Substitutions in an antibody Fv modelled against a Chlorobium thioesterase

The starting design is an antibody Fv modelled on a thioesterase from Chlorobium, with its CDR loops spanning a patch of strands and loops.

Target, possibly a single domain: MSTEGTRFAISMEVRPEDIDLMGHVNNIVYLRWVQEAAVAHWNTLAPSEERETIVWVVRRHEIDYKRPAFSGDPLKAETWIGNATRFAFDRHTAIINVSSSRILALSRTVWCPIDRKTGRPADVSPAVRDLFSIPA

Starting design: VH: EVQLVQSGAEVKKPGSSVKVSCKASGYTFTNYYMNWVRQAPGQGLEWMGEIYPGVGIIFYAQKFQGRVTITADKSTSTAYMELSSLRSEDTAVYYCAREPFDYYSKDALDYWGQGTTVTVSS VL: DIQMTQSPSSLSASVGDRVTITCRISENIYNYFAWYQQKPGKAPKLLIYAADNLEDGVPSRFSGSGSGTDFTLTISSLQPEDFATYYCQHTYKAPLTFGQGTKLEIK

In silico complex, binder last:
């Protein structure tokens, strides 16, 4: 049995407003890309019922910055689910420069599923877990 | 101290496969790229690929795509390179080499294994 | 792939000489660039990283310079132990290609 879920990727590009005074992408922007990848992964695979009933909140971000990104760089975010419990899902994300093939940042984000109506922790069904290749 | 200790020399027949190991010690294995570089007799250095063991991201040189498999075992701090469908021109010394992967790190292969000689002959 | 043209391919020099080896790169790699020394039967040894930073334990007679597309390794006064093959490498993007090598021989 695989110890990690199937990987999902999105493409993005550096925008002019993402550049800080040092001429590099602002470190906060990397977290935006991490969240965009997670949202895209969920919206692509999750059934409409779950998308309407579950809201995902972040409990924790851990991110290591490895190389700078510059204006015009073609980027990819590759993301997957690692360990998961009933109410805590470890998501790993690598931000990669497509032209250099080098990793720019690595993150681990703990996501918690919340029922949109009640505001309490929600179960993610076994069927949905299987779609994300999450170990039982 | 940082050490990369590779498996012993191999003699192989054409068409077979070889798997070379590289055991790392003296540093946090999951925080550095591990590279594989080969050198045919009398020739220069040829980069084959790399793995970042912490997250299992792998890049292969296009020349070896489809024949090389690079893996890592985090529990033993050991990287592996397997080359299949061996031919005589694959006779070479195969090196593993560490590449720092930290902000403001060296961007170079700072520690090398001792090398593993692979001879492919019929 | 980034092409790396190392010059000269071989060179003869005497102990005490100043030696310069160059590496020309097909595109801007900023300072993602290293020099290595290799003696027969041994693994390569890192000399210079990030174009001009001396690796710990490497003698100060070695120096690197350049940025972008043109890089130089200089040995200010050759010693007997410096007769070896030298390789440049970029680490800007995969594949992390090496120069062809420069064999430095005793005259």
């Amino acid at each position: 049995m695989s110890t990690e879920g199937t990987r999902f990727a999105i493409s993005m590009e550096v925008r002019p407003e993402d550049i800080d005074l040092m001429g590099h992408v602002n470190n906060i922007v990397y977290l935006r890309w991490v969240q965009e990848a997670a949202v895209a992964h969920w919206n692509t695979l999750a059934p409409s019922e779950e998308r309407e009933t579950i809201v995902w909140v972040v409990r924790r971000h851990e991110i290591d910055y490895k190389r700078p990104a510059f204006s015009g760089d073609p980027l990819k975010a590759e993301t997957w689910i690692g360990n998961a419990t009933r109410f805590a899902f470890d998501r790993h994300t690598a931000i990669i420069n497509v032209s250099s093939s080098r990793i720019l940042a690595l993150s681990r984000t703990v996501w918690c599923p919340i029922d949109r109506k009640t505001g309490r922790p929600a179960d993610v069904s076994p069927a949905v877990r299987d779609l994300f290749s999450i170990p039982a | 101290e940082v050490q990369l200790v590779q498996s012993g020399a191999e003699v192989k027949k054409p068409g077979s496969s070889v798997k070379v190991s590289c055991k790392a010690s003296g540093y946090t294995f999951t925080n550095y790229y591990m590279n594989w570089v080969r050198q045919a007799p009398g020739q220069g250095l040829e980069w084959m690929g790399e793995i970042y063991p912490g997250v299992g991201i792998i890049f292969y040189a296009q020349k070896f795509q489809g024949r090389v498999t690079i893996t890592a075992d985090k529990s033993t701090s050991t990287a592996y390179m397997e080359l299949s469908s061996l031919r005589s021109e694959d006779t070479a010394v195969y090196y593993c080499a560490r590449e720092p992967f930290d902000y403001y790190s060296k961007d170079a292969l700072d520690y090398w294994g001792q090398g593993t000689t692979v001879t492919v002959s019929s | 792939d980034i092409q790396m043209t190392q010059s000269p391919s071989s060179l003869s020099a005497s102990v005490g000489d100043r030696v310069t080896i160059t590496c020309r790169i097909s595109e801007n790699i900023y300072n993602y660039f290293a020099w290595y020394q290799q003696k027969p039967g041994k693994a390569p040894k890192l000399l210079i990283y990030a174009a001009d930073n001396l690796e710990d334990g490497v003698p100060s007679r070695f120096s690197g310079s350049g940025s972008g597309t043109d890089f130089t390794l200089t040995i200010s006064s050759l010693q007997p132990e410096d007769f070896a093959t030298y390789y440049c490498q970029h680490t800007y993007k995969a594949p992390l290609t090496f120069g062809q090598g420069t064999k430095l021989e005793i005259k």

Nothing here is measured in a laboratory: structures and outcomes alike are computed. Numbering is sequential along each chain. H: and L: mark the binder's heavy and light chains, and unprefixed residues belong to the target.

H:Glu50 and H:Glu99 form salt bridges with Arg102, and H:Asp107 with Arg67. H:Tyr33, H:Tyr52, H:Val55, H:Ile57 and H:Phe101 cover a hydrophobic surface of Trp80, Ile103 and Leu106, while CDR-L3 hydrogen-bonds through its backbone to Arg67 and Ser100. Each variant is compared with the parent, the best design up to that point.

1. With H:I57T/H:F101L, predicted binding stays about level. H:Thr57 only grazes Ile103, on which the isoleucine rested. H:Leu101 still meets Lys66 and Ile103, but lacks the phenylalanine's Leu106 contact and backbone hydrogen bond to Lys66. New H:Tyr33 contacts with Arg102 and the Ile103 backbone may compensate. The parent stands.

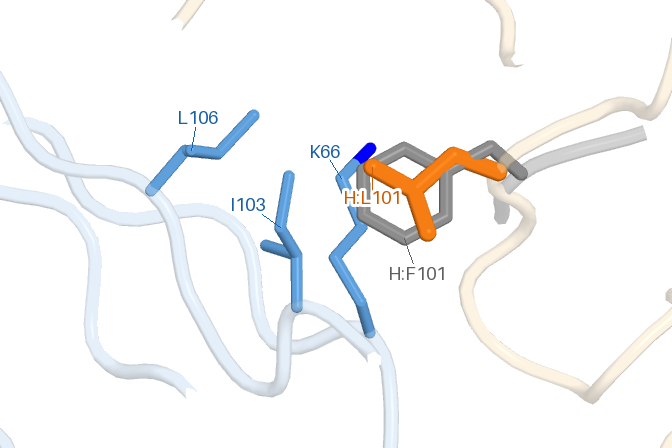
H:F101L beside Lys66, Ile103 and Leu106, with the old side chain gray, the new one orange and target residues blue. Each close-up shows one of several predicted models, with close polar atoms joined by dashes; the description keeps to bonds found in a majority of the models.

2. H:D107A greatly impairs predicted binding and is dropped. Alanine cannot form the aspartate's salt bridge with Arg67, and the complex can no longer be modelled reliably. This charge pair probably helps anchor CDR-H3.

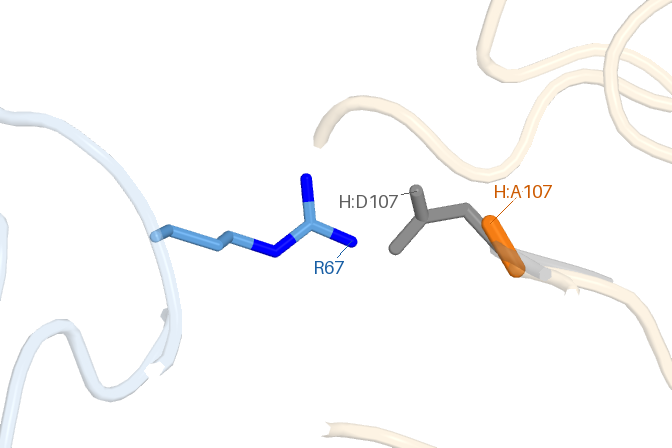
H:D107A beside Arg67.

3. Variant H:Y33W/H:D107Q is predicted to be strongly affinity-lowering and is discarded. No dependable binding geometry emerges. Glutamine is polar but lacks the charge that paired with Arg67, and tryptophan adds bulk where tyrosine lay against Ile103. The lost charge could suffice, so the tryptophan's effect is unknown.

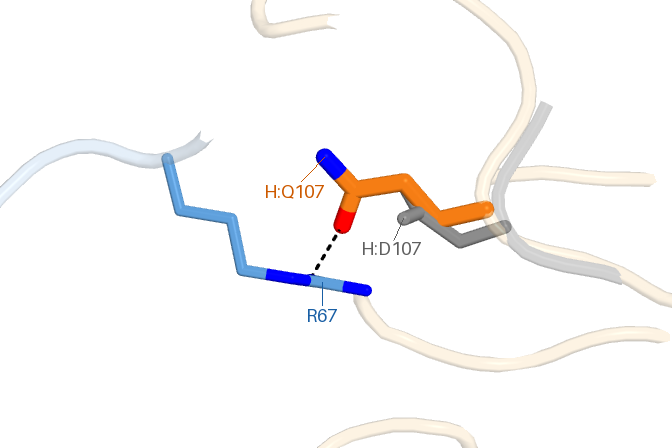
H:D107Q beside Arg67.

4. With L:Y92H/L:A94V in place, the binder is expected to bind better, and this variant becomes the parent. Both positions keep their backbone hydrogen bonds, L:His92 to Arg67 and L:Val94 to Ser100. The valine also reaches Ser101, suggesting that a small branched side chain fills spare room, although neither substitution is tested alone.

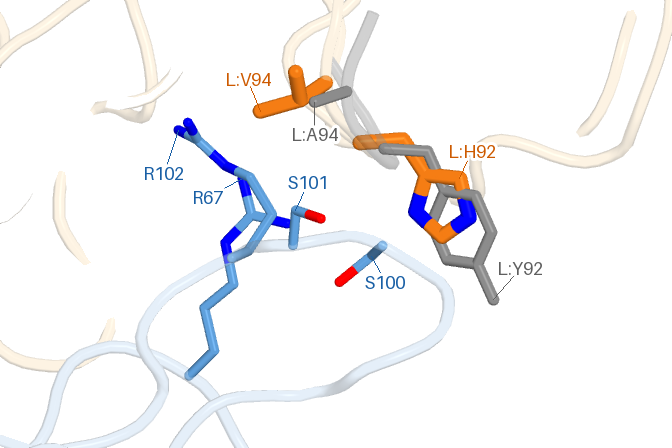
L:A94V and L:Y92H with Arg67, Ser100, Ser101 and Arg102.

5. With H:F101E/L:Y32D, the modelled complex seems far more loosely bound, and its arrangement is uncertain. H:Phe101 lay against Lys66, Ile103 and Leu106, and L:Tyr32 against Arg67. Acids might seem to suit such basic neighbors, but they give up aromatic packing and are costly to bury, which may explain the result. Neither is kept.

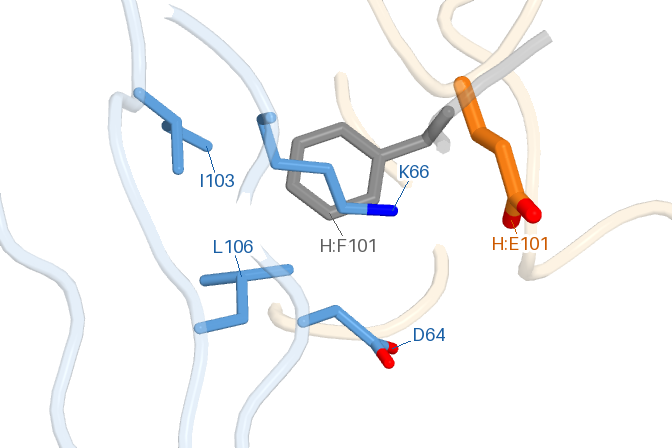
H:F101E with Asp64, Lys66, Ile103 and Leu106.

6. For H:P100T, predicted affinity shows no real departure from the parent, which is retained. The proline's backbone hydrogen bond to Lys66 disappears, and threonine makes no lasting target contact. Gains elsewhere, including H:Tyr103 against Pro68 and a salt bridge from H:Asp107 to Arg102, may offset the loss.

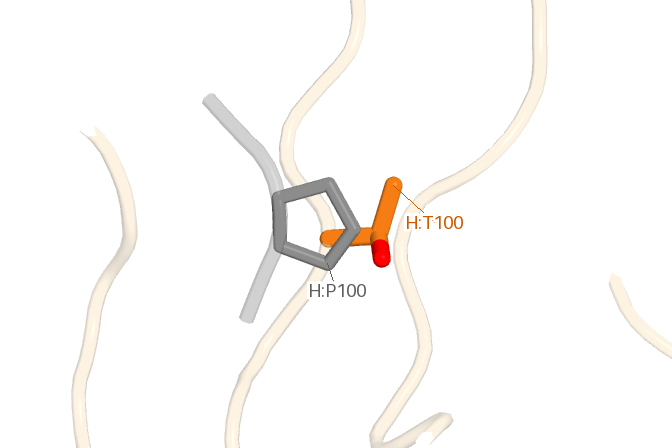
H:P100T, with no target residue near enough to draw.

7. With L:K93Y, predicted binding goes down, and the lysine stays. Tyrosine keeps the Ser100 contact and adds Ser99, but neighboring L:His92 loses its backbone hydrogen bond to Arg67. The ring may shift CDR-L3 at a cost greater than the added packing repays.

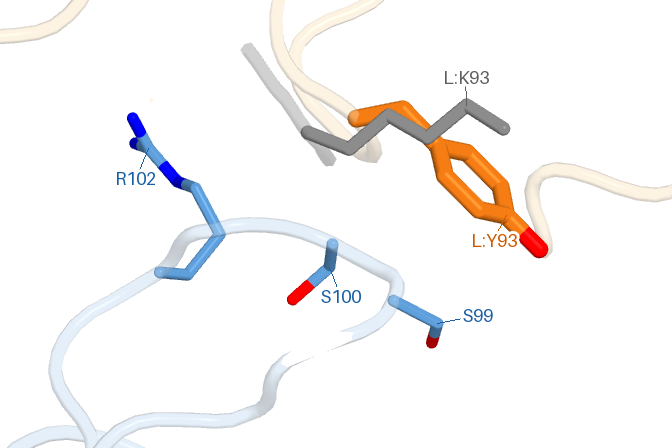
L:K93Y with Ser99, Ser100 and Arg102.

8. L:H92I/L:K93H severely weakens predicted binding and is set aside. The parent uses these positions to bond with Arg67 and rest against Ser100, whereas the variant has no trustworthy placement on the target. A β-branched residue or a neighboring ring could distort the loop, but their effects cannot be separated.

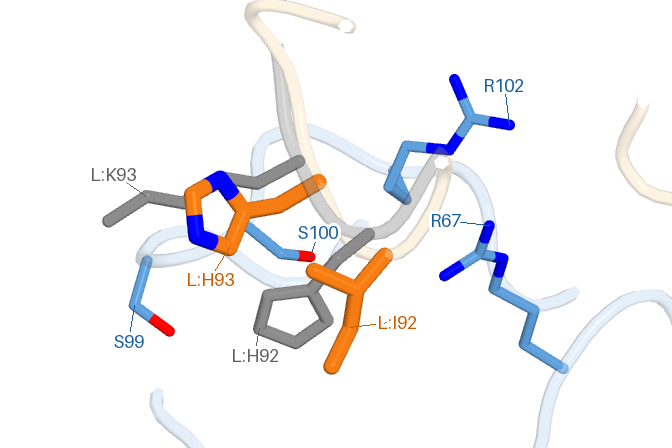
L:H92I and L:K93H with Arg67, Ser99, Ser100 and Arg102.

9. Variant H:F101H is predicted to be affinity-enhancing and becomes the parent. Phenylalanine lay against Lys66, Ile103 and Leu106; histidine lies against Lys66, Arg67 and Arg102 and hydrogen-bonds to the Ile103 backbone. Nearby, H:Tyr33 also bonds to that backbone, H:Tyr52 hydrogen-bonds to Lys66, and H:Asp102 forms a salt bridge with Lys66. A compact polar ring seems well suited to this boundary between charged and hydrophobic surfaces.

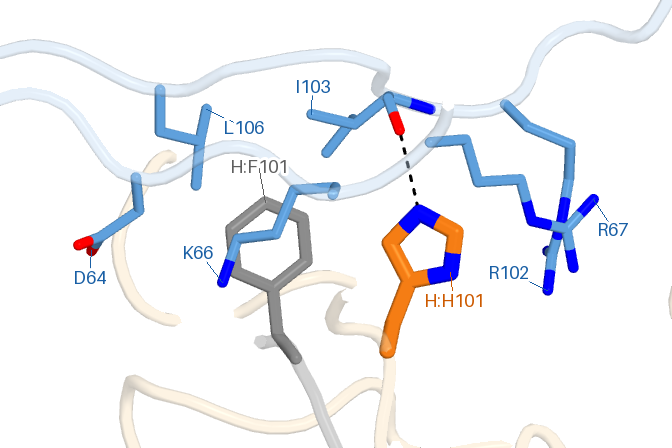
H:F101H with Asp64, Lys66, Arg67, Arg102, Ile103 and Leu106.

10. Carrying H:D107G, the binder is expected to bind less well, so the aspartate remains. Glycine only brushes Arg67, and the salt bridge is gone. Despite some new packing by H:His101 and L:Leu96, the hydrogen bonds from H:Tyr33 to Ile103 and from H:Tyr52 to Lys66 also vanish. The decline is milder than with alanine, though from a different parent, and again points to a need for negative charge.

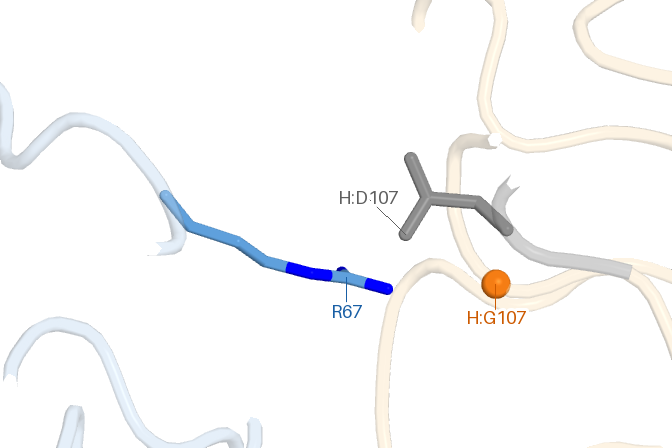
H:D107G beside Arg67.

11. With H:V55W/H:H101E, the computed complex seems much more loosely bound, and the parent stands. H:Trp55 keeps the backbone bond to Arg7 and the Leu106 contact, but trades Trp80 for the target's His92, Thr93, Ala94 and Ser107. H:Glu101 retains only Lys66, losing the histidine's arginine contacts and its bond to Ile103. Glutamate here now features in two steep declines, though never alone.

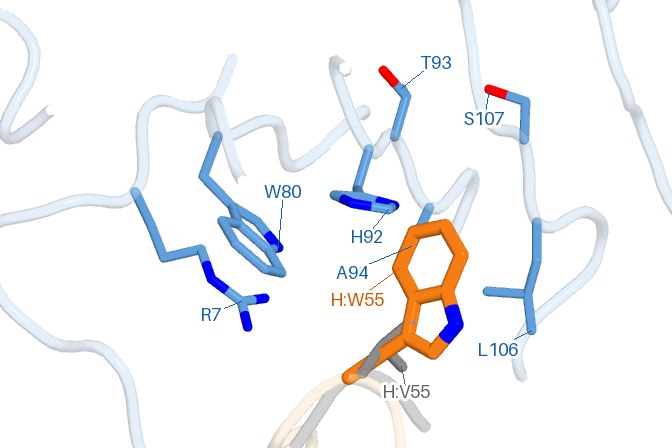
H:V55W with the target's Arg7, Trp80, His92, Thr93, Ala94, Leu106 and Ser107.

12. For H:D102S/L:V94Y, predicted affinity declines sharply, and both substitutions are dropped. Serine gives up the salt bridge to Lys66. L:Tyr94 touches Ser101 and Arg102 but lacks the valine's backbone bond to Ser100, perhaps because the ring is too large for the site. H:Tyr33 and H:Tyr52 also lose contacts with Ile103, suggesting a wider disturbance.

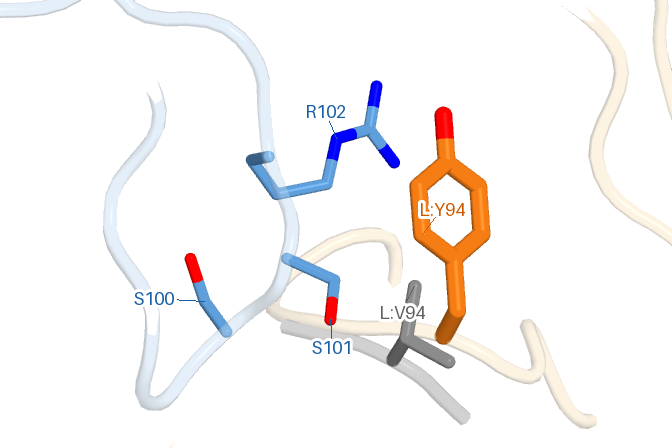
L:V94Y with Ser100, Ser101 and Arg102.

13. With H:F59M/H:D102L, predicted binding falls, leaving the parent unchanged. Methionine preserves the phenylalanine's contact with Ser101, while leucine only skims Asp64, Tyr65 and Lys66. The missing Lys66 salt bridge is the likelier cause, though it is not isolated.

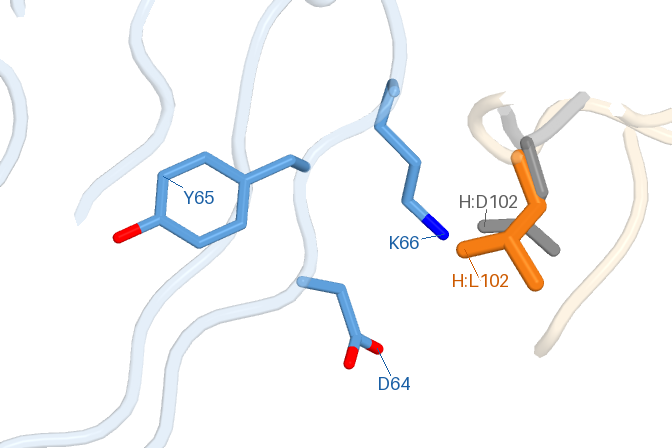
H:D102L with Asp64, Tyr65 and Lys66.

14. H:Y33L/H:Y103F impairs predicted binding and is not carried forward. Leucine lacks the tyrosine's reach and hydroxyl, losing its packing and hydrogen bond at Ile103 and scarcely meeting Arg102. H:Phe103 keeps Pro68 and the backbone bond to Lys66 and adds one to Tyr65, but no longer packs against Tyr65, Lys66 or Arg67. Either change could contribute.

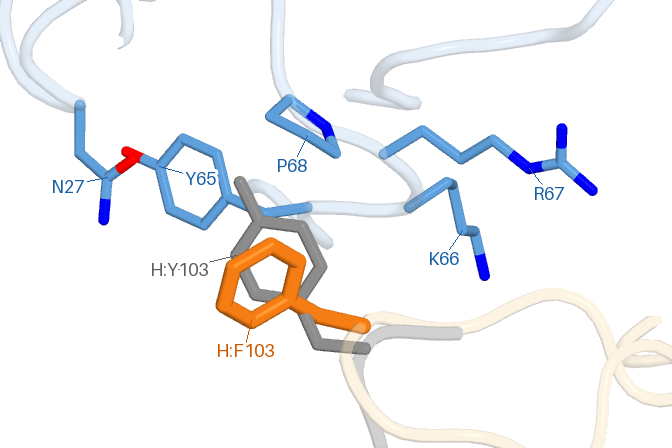
H:Y103F with Asn27, Tyr65, Lys66, Arg67 and Pro68.

15. Variant H:F59G/H:Y103L is predicted to be affinity-enhancing and becomes the parent. Glycine gives up the Ser101 contact, while nearby H:Ile57 gains Ile96. H:Leu103 rests on Tyr65 and bonds backbone to backbone with Tyr65 and Lys66, shedding the tyrosine's other packing. Phenylalanine made the same bonds, so they do not by themselves explain the gain. Removing bulk may let the loops settle, but neither substitution can be credited alone.

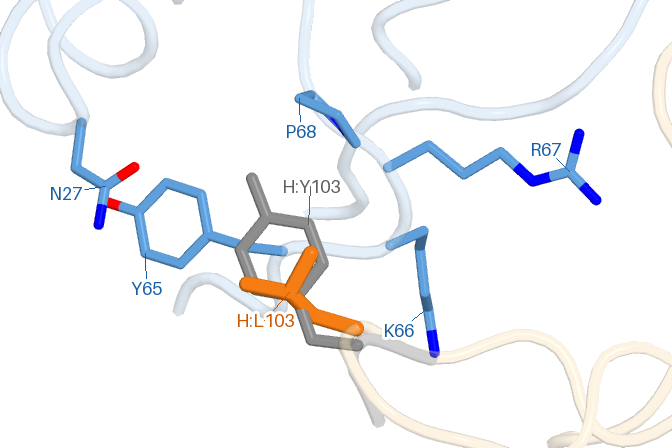
H:Y103L with Asn27, Tyr65, Lys66, Arg67 and Pro68.

The best design overall combines H:F59G/H:F101H/H:Y103L with L:Y92H/L:A94V. Its interface is modelled with confidence, and it is predicted to bind far better than the starting design.

Final design: VH: EVQLVQSGAEVKKPGSSVKVSCKASGYTFTNYYMNWVRQAPGQGLEWMGEIYPGVGIIGYAQKFQGRVTITADKSTSTAYMELSSLRSEDTAVYYCAREPHDLYSKDALDYWGQGTTVTVSS VL: DIQMTQSPSSLSASVGDRVTITCRISENIYNYFAWYQQKPGKAPKLLIYAADNLEDGVPSRFSGSGSGTDFTLTISSLQPEDFATYYCQHTHKVPLTFGQGTKLEIK

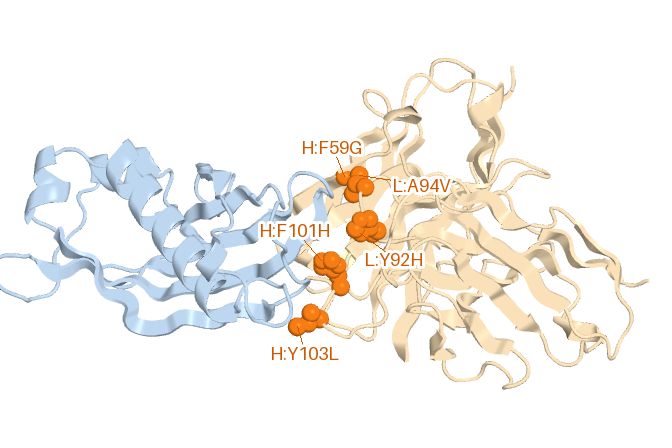
The final complex, with the target pale blue, the binder pale orange and side chains that differ from the start as orange spheres.

The predictions favor a binder that pairs the target's basic residues with well-placed acids: H:Asp107 at Arg67, H:Asp102 at Lys66, and H:Glu50 and H:Glu99 at Arg102, although these last two are never varied. Around Ile103 they favor rings that both pack and hydrogen-bond, namely H:His101 and probably H:Tyr33, with H:Tyr52, H:Val55 and H:Ile57 covering the adjoining hydrophobic surface. Backbone bonds complete the interface, from H:Leu103 to Tyr65 and Lys66 and from CDR-L3 to Arg67 and Ser100, where L:His92, L:Lys93 and L:Val94 are the preferred set. Aromatic side chains appear dispensable at H:59 and H:103.

The predictions argue against neutralizing H:Asp107 or placing tyrosine at L:93. Less certainly, since these changes come only in pairs, they disfavor removing H:Asp102, introducing acids at H:101 or L:32, and adding large rings at H:55 or L:94.